Substitutions in an antibody Fv designed against an MmcQ-like protein

Target, the MmcQ-like protein from Lactiplantibacillus: MTEKELIQLVLDQTDGELSFPFNRPGQKSTVIFSVIKHRSNHKIIAMVYTQKGQVLIDVKLTPAQNDELRLSAGVEPGYHMNNRYWTTIKVNDTVVSHTELTNIILESARLTR

Starting Fv: VH: EVQLVQSGAEVKKPGASVKVSCKASGYDSTNGAVYWVRQAPGQGLEWIGEISRLLGRTNFNEKFKSRATLTVDTSTSTAYLELSSLRSEDTAVYYCARMTLRMYWGQGTLVTVSS VL: DIQMTQSPSSLSASVGDRVTITCKASQNIGRHLAWFQQKPGKAPKGLIYSAKKLFSGVPSRFSGSGSGTDFTLTISSLQPEDFATYYCQQNYRYPYTFGQGTKVEIK

Folding the sequences together gives this model.
Amino acid sequence: MTEKELIQLVLDQTDGELSFPFNRPGQKSTVIFSVIKHRSNHKIIAMVYTQKGQVLIDVKLTPAQNDELRLSAGVEPGYHMNNRYWTTIKVNDTVVSHTELTNIILESARLTR
Amino acid sequence: EVQLVQSGAEVKKPGASVKVSCKASGYDSTNGAVYWVRQAPGQGLEWIGEISRLLGRTNFNEKFKSRATLTVDTSTSTAYLELSSLRSEDTAVYYCARMTLRMYWGQGTLVTVSS
Amino acid sequence: DIQMTQSPSSLSASVGDRVTITCKASQNIGRHLAWFQQKPGKAPKGLIYSAKKLFSGVPSRFSGSGSGTDFTLTISSLQPEDFATYYCQQNYRYPYTFGQGTKVEIK
Repeated sequence: MTEKELIQLVLDQTDGELSFPFNRPGQKSTVIFSVIKHRSNHKIIAMVYTQKGQVLIDVKLTPAQNDELRLSAGVEPGYHMNNRYWTTIKVNDTVVSHTELTNIILESARLTR
Repeated sequence: EVQLVQSGAEVKKPGASVKVSCKASGYDSTNGAVYWVRQAPGQGLEWIGEISRLLGRTNFNEKFKSRATLTVDTSTSTAYLELSSLRSEDTAVYYCARMTLRMYWGQGTLVTVSS
Repeated sequence: DIQMTQSPSSLSASVGDRVTITCKASQNIGRHLAWFQQKPGKAPKGLIYSAKKLFSGVPSRFSGSGSGTDFTLTISSLQPEDFATYYCQQNYRYPYTFGQGTKVEIK
């Protein structure tokens, strides 16, 4: 799964819109963060980026959901986000299936409404 | 350390139902996905379905959807597979499994369906 | 449904041999492929997830490669405890289908 395919998956499954709030002029970042927010309330559903050759997605879940999901290989406390609520999934290097990833994206969208 | 312990072997007649239990012991909970696989004698593995209380979803192989029920009792950390309208071709070993950092499988439950 | 086809169906090998098993998916599954080992009368054991990642506790003589439709499990130096049946499984899309298995026998 490429970064572009992952962004499209999030956009297809949610009412999200894409933005790049962390890649503004004058900032020296080597990572481009694709931020998908609800159109209605502008809360972040997911953040998609590539770092060290890994395609990554950050999603918001409850602390209890995060504790359970992080037992899975390739699922870690959120990078760059409050890791009590945010979890990073290494989408090409995880036991999380493509279908389960889709369900996790939908849950993040539900929790951020 | 997590272990999955399944209920004992069963002998059933065609048309009956069977309910196989899968109890998680140790720290690991059943809020994550539990999936079920079967293996007929001398045959390969066949995925039946999965249940995830974390995401509130149950998903089935369409072959079993009309006859299979997956449930979880979180108070006892036990997952269940119920298969109804049994036929002789349902004779198999039934396994529960969890996909975490370590892959966990139950020991298997032999279900024999004979007249 | 995504069909998974393993090759060969069986093979005979000696201790110390390099063993290669292939698995082909009927459609692109990315890296959503796992490998399992099963001995007679035992539950399957996880070897590889995400095509190339070892589960915890799996010996380094096991390796996996591939993406898309073509995948390979390799045992670099076969050991006596490796005589078993090996299955691939896709976890890209329901139902999570298995290959038909490859039996590795001593000879």

The site spans helical target residues around Glu68 and from His98 to Glu107, plus loops at Ser72–Ala73 and Val91–Ser97. Binder residues are marked VH or VL and numbered sequentially along each chain; unmarked residues are the target's. All structures and effects on binding are computed, not measured.

The first variant, VH M99R + VL Y49L, is predicted to weaken binding. In the starting design, VH Met99 in CDR-H3 rests against Val95, while the framework residue VL Tyr49 covers Ala73, Thr94 and Val95. The variant cannot be placed reliably on the target. A charge beside Val95, the loss of the ring, or both could be responsible.

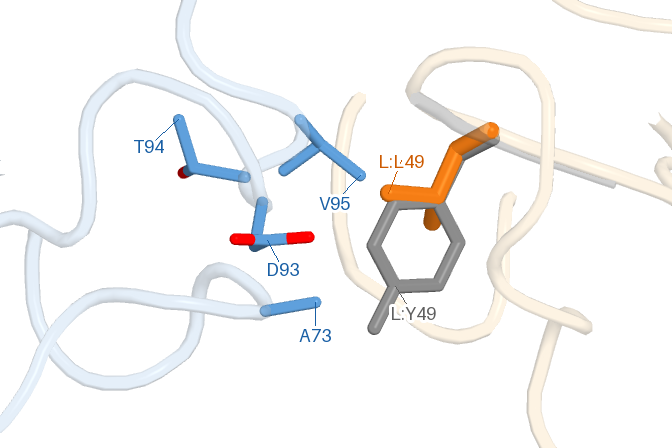
VL Y49L, overlaid on the earlier pose, near Ala73, Thr94 and Val95, with the old side chain gray, the new one orange and target residues blue. These views use one predicted model apiece and draw its polar contacts as dashes; the text follows the consensus of the predictions, so the two can differ.

VH A33P + VL Y92K comes out behind the starting design in the prediction. VH Ala33 only grazes Glu100, whereas VL Tyr92 in CDR-L3 lies against His98 and makes a backbone hydrogen bond to Thr99. The new arrangement is uncertain, and the two effects cannot be separated.

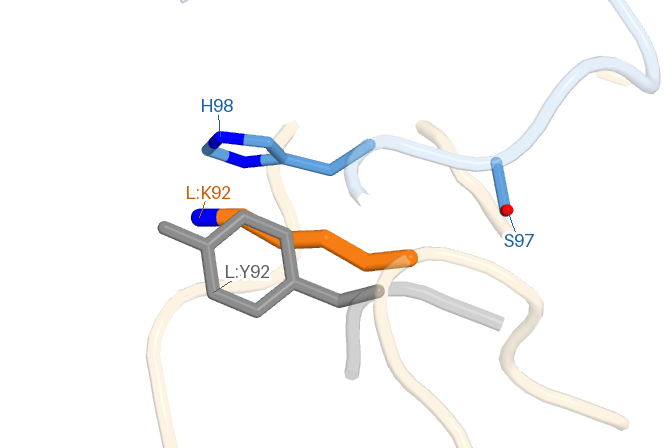
VL Y92K beside target Ser97 and His98.

VH M99D is computed to be unfavorable. It puts a carboxylate where methionine met Val95, and no dependable binding mode emerges. The likely inference is that this nonpolar spot suits a hydrophobic partner better than a charge, which also fits the earlier arginine variant.

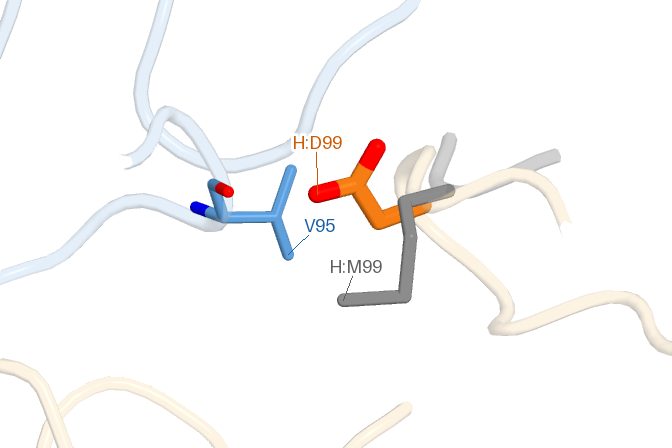
VH M99D beside target Val95.

With VH S29N + VL Y92D, the modelled interaction gets weaker. The pair replaces a serine that hydrogen-bonds to Glu68 and the ring that meets His98. Where the new side chains would settle is unclear, and either could account for the loss.

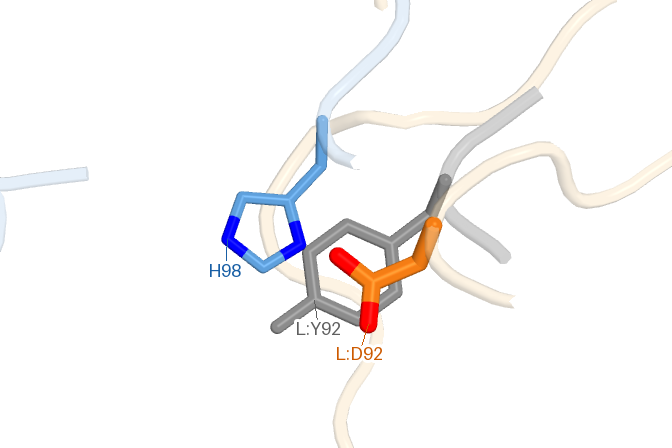
VL Y92D next to target His98.

VL H32M + VL S50N is predicted to impair binding. VL His32 in CDR-L1 sits against His98, and VL Ser50 in CDR-L2 touches Asp93 while hydrogen-bonding to the Asn92 backbone. Methionine may fit less well than a flat ring, or asparagine may crowd the loop, but the structure is too uncertain to tell.

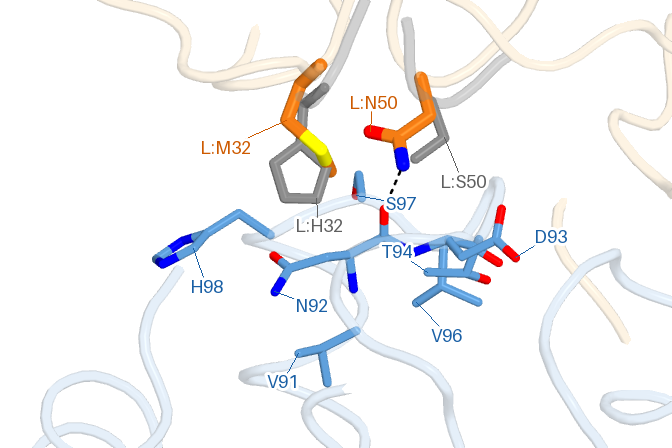
VL H32M and VL S50N among target Asn92, Asp93, Ser97 and His98.

VL Y92D on its own comes out behind in the prediction, with no well-defined complex. This substitution is therefore enough to do harm without VH S29N. Since a backbone hydrogen bond does not require tyrosine, the lost ring contact with His98 is a plausible cause.

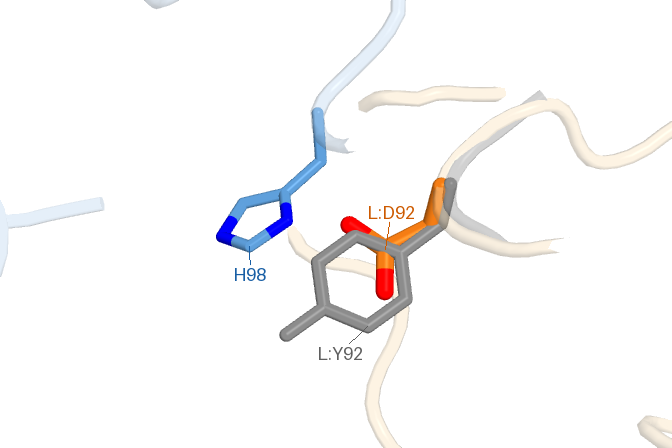
VL Y92D, superimposed on the earlier pose, with target His98.

VH R57T is predicted to weaken binding. VH Arg57 in CDR-H2 both lies along Asn103 and hydrogen-bonds to it. A short, polar threonine may make up for neither interaction, although its own contacts cannot be assigned with confidence.

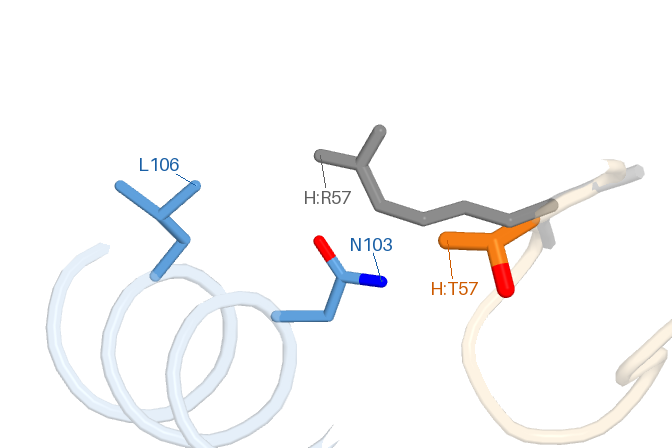
VH R57T near target Asn103 and Leu106.

VL H32Q + VL K52Y is computed to be unfavorable. Glutamine takes away a ring beside His98, and tyrosine replaces a lysine that only brushes Asp93. The variant finds no convincing placement. Both variants lacking a ring at VL position 32 have fared poorly, but each carries a second substitution.

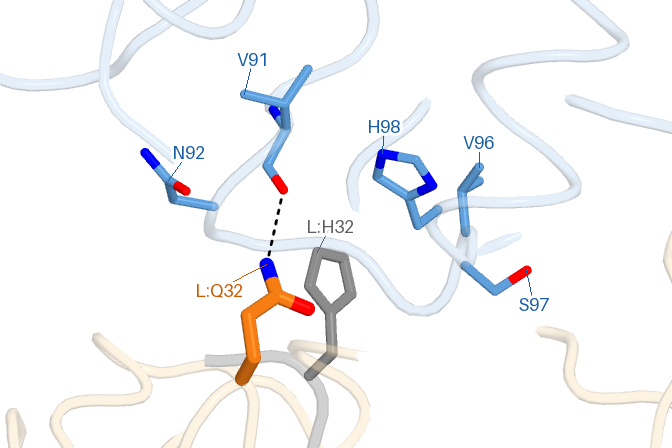
VL H32Q with target Val96, Ser97 and His98.

VL Y49F leaves predicted binding about the same. Phenylalanine covers Ala73, Thr94 and Val95 just as tyrosine does, which suggests that the hydroxyl adds little. The starting Fv remains the best design so far.

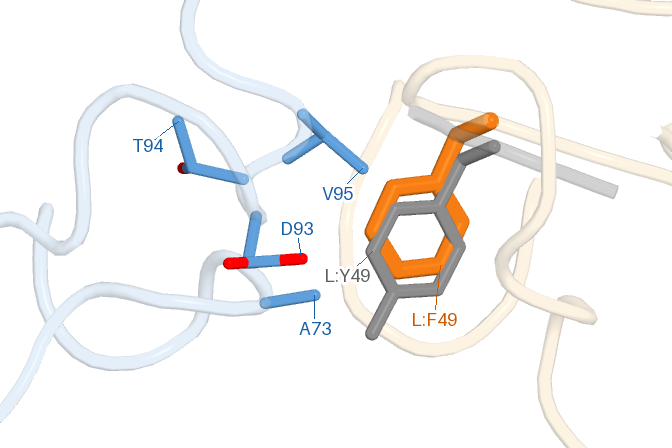
VL Y49F against target Ala73, Thr94 and Val95.

For VL Y92T, the modelled interaction gets weaker, and the bound geometry is unresolved. Threonine is neutral, so added charge cannot be the whole explanation at this position. What the lysine, aspartate and threonine variants share is the loss of an aromatic surface against His98.

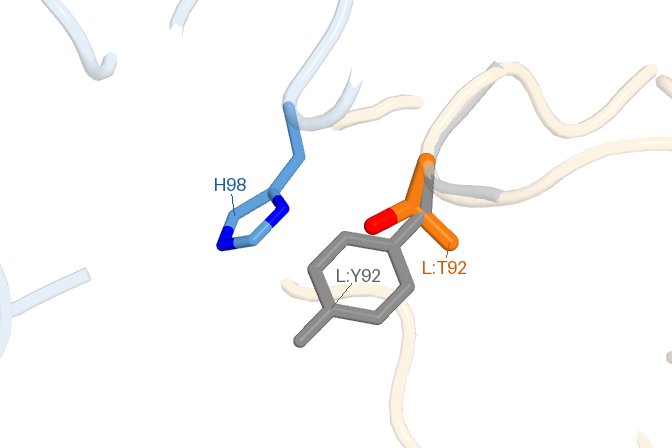
VL Y92T beside target His98.

VH A33L + VL Y96L is predicted to improve binding. VH Leu33 only grazes Glu100, as alanine did. VL Leu96 gives up the tyrosine's packing and hydrogen bond with Ser97 and just reaches Thr99. These local contacts do not explain the gain.

Elsewhere, VH Leu55 now meets Glu107 and VL Tyr94 hydrogen-bonds to Asn103. Meanwhile VH Gly32 loses its backbone hydrogen bond to Glu68, and VL Arg31 loses its contact with Asn92 and its salt bridge with Asp93. The benefit may come from a reseating of the Fv, and neither substitution can be credited alone. Both are carried forward in the best design so far.

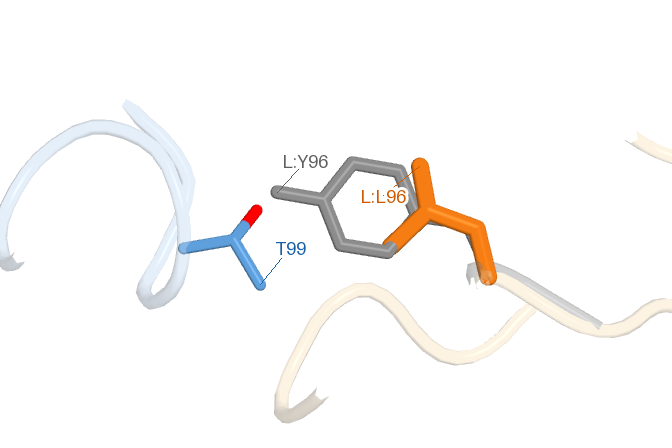
VL Y96L near target Thr99, with the earlier binder overlaid on the new pose.

VH S29E + VH R57L comes out far behind that design in the prediction. Before the change, VH Ser29 lightly touches Glu68, and VH Arg57 lies across Asn103 and Leu106. Glutamate could repel Glu68, or leucine could fit the helix poorly. Without a trustworthy structure, the cause stays open.

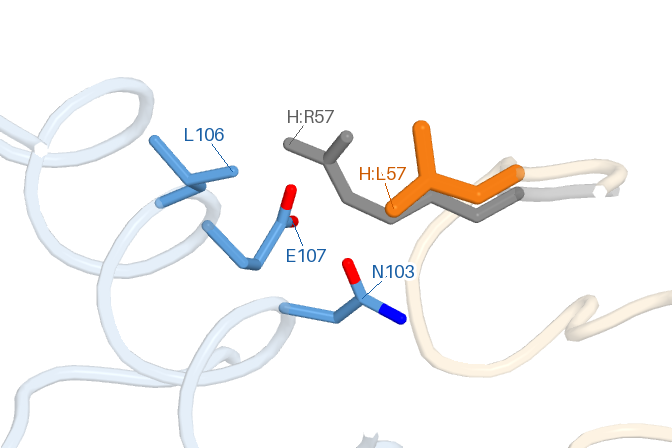
VH R57L with target Asn103, Leu106 and Glu107.

VH R57V is predicted to strengthen binding greatly. Valine keeps the contact with Asn103 and drops the one with Leu106, so contacts alone do not account for so large a gain. A compact, nonpolar side chain may sit best against this helix. That would fit the results with polar threonine and longer leucine, though the first was tried in the starting design and the second in a pair. VH Val57 is kept.

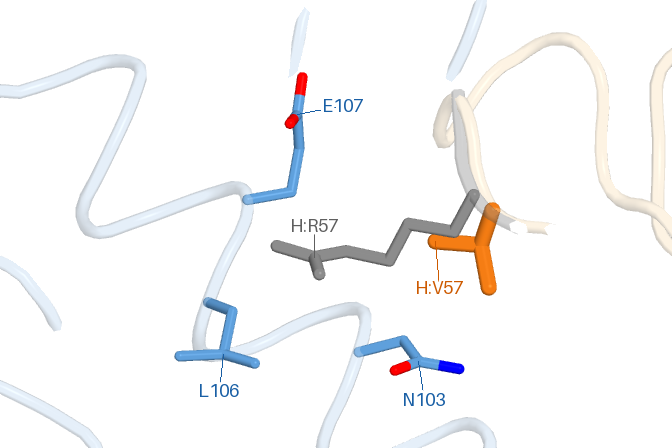
VH R57V with target Asn103, Leu106 and Glu107.

VL H32F is computed to be favorable. Histidine met His98, while phenylalanine lies against both Ser97 and His98. A larger, less polar ring seems to cover this stretch better, consistent with the losses in the variants carrying methionine or glutamine here. VL Phe32 joins the best design so far.

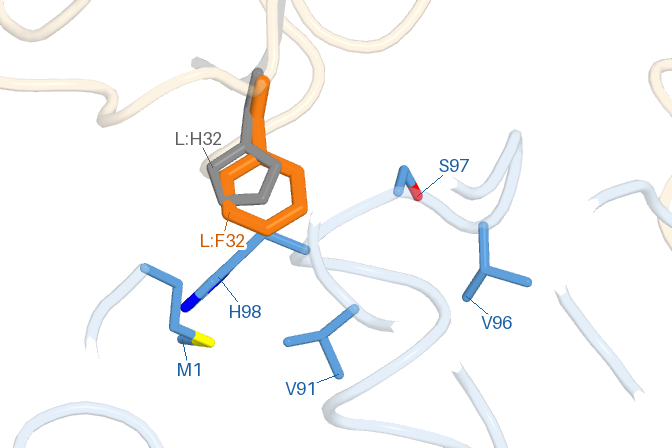
VL H32F among target Met1, Ser97 and His98.

With VH T100L + VL L96H, the modelled interaction gets stronger. VH Leu100 in CDR-H3 keeps the threonine's contact with Leu71 and offers it a more hydrophobic partner. VL His96 presses against Thr99 and hydrogen-bonds to it, where leucine hardly reached. Either change or both may supply the gain, and both are kept.

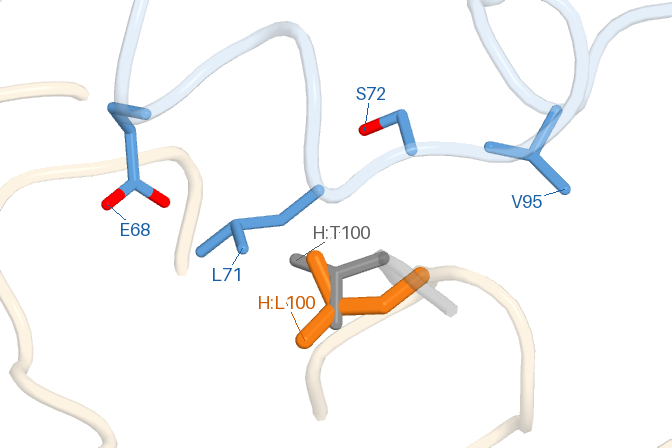
VH T100L near target Glu68, Leu71, Ser72 and Val95.

This last variant is the best overall, and its predicted binding is far better than that of the starting Fv. Relative to the start, it carries VH A33L + R57V + T100L and VL H32F + Y96H, and its interface is modelled with confidence.

Final Fv: VH: EVQLVQSGAEVKKPGASVKVSCKASGYDSTNGLVYWVRQAPGQGLEWIGEISRLLGVTNFNEKFKSRATLTVDTSTSTAYLELSSLRSEDTAVYYCARMLLRMYWGQGTLVTVSS VL: DIQMTQSPSSLSASVGDRVTITCKASQNIGRFLAWFQQKPGKAPKGLIYSAKKLFSGVPSRFSGSGSGTDFTLTISSLQPEDFATYYCQQNYRYPHTFGQGTKVEIK

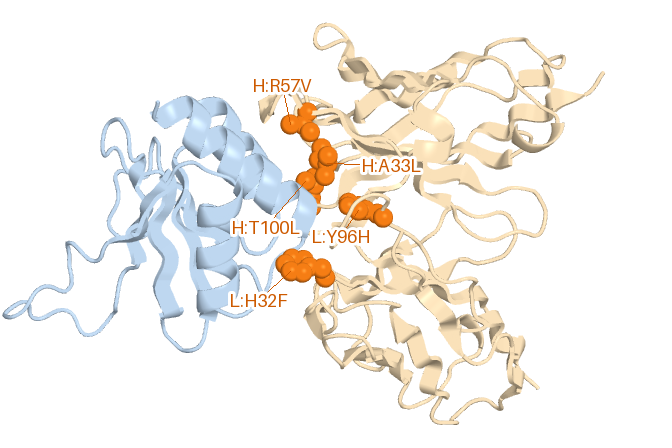
The whole final complex, with the target pale blue, the binder pale orange and the side chains that differ from the start as orange spheres.

Against this target, the predictions favor nonpolar cover for Leu71, Ala73 and Val95. VH Met99, Leu100 and Leu101 supply it together with VL Tyr49 and Phe55, and phenylalanine serves about equally at VL position 49. Around His98 they favor two aromatic rings, VL Phe32 and VL Tyr92, and against Asn103 a compact valine at VH position 57.

Polar contacts surround this packing in the final model. Salt bridges join VH Arg98 to Glu68 and VL Lys53 to Asp93. VL His96 hydrogen-bonds to Thr99 and VL Tyr94 to Asn103, while backbone hydrogen bonds tie VH Leu101 to Leu71 and VL Asn91 to His98.

The predictions disfavor a charge facing Val95, loss of the ring at VL position 92, and threonine at VH position 57. On weaker evidence from paired substitutions, they also argue against a nonaromatic residue at VL position 32 and against another acid near Glu68, which already has VH Asp28 close by in the final design.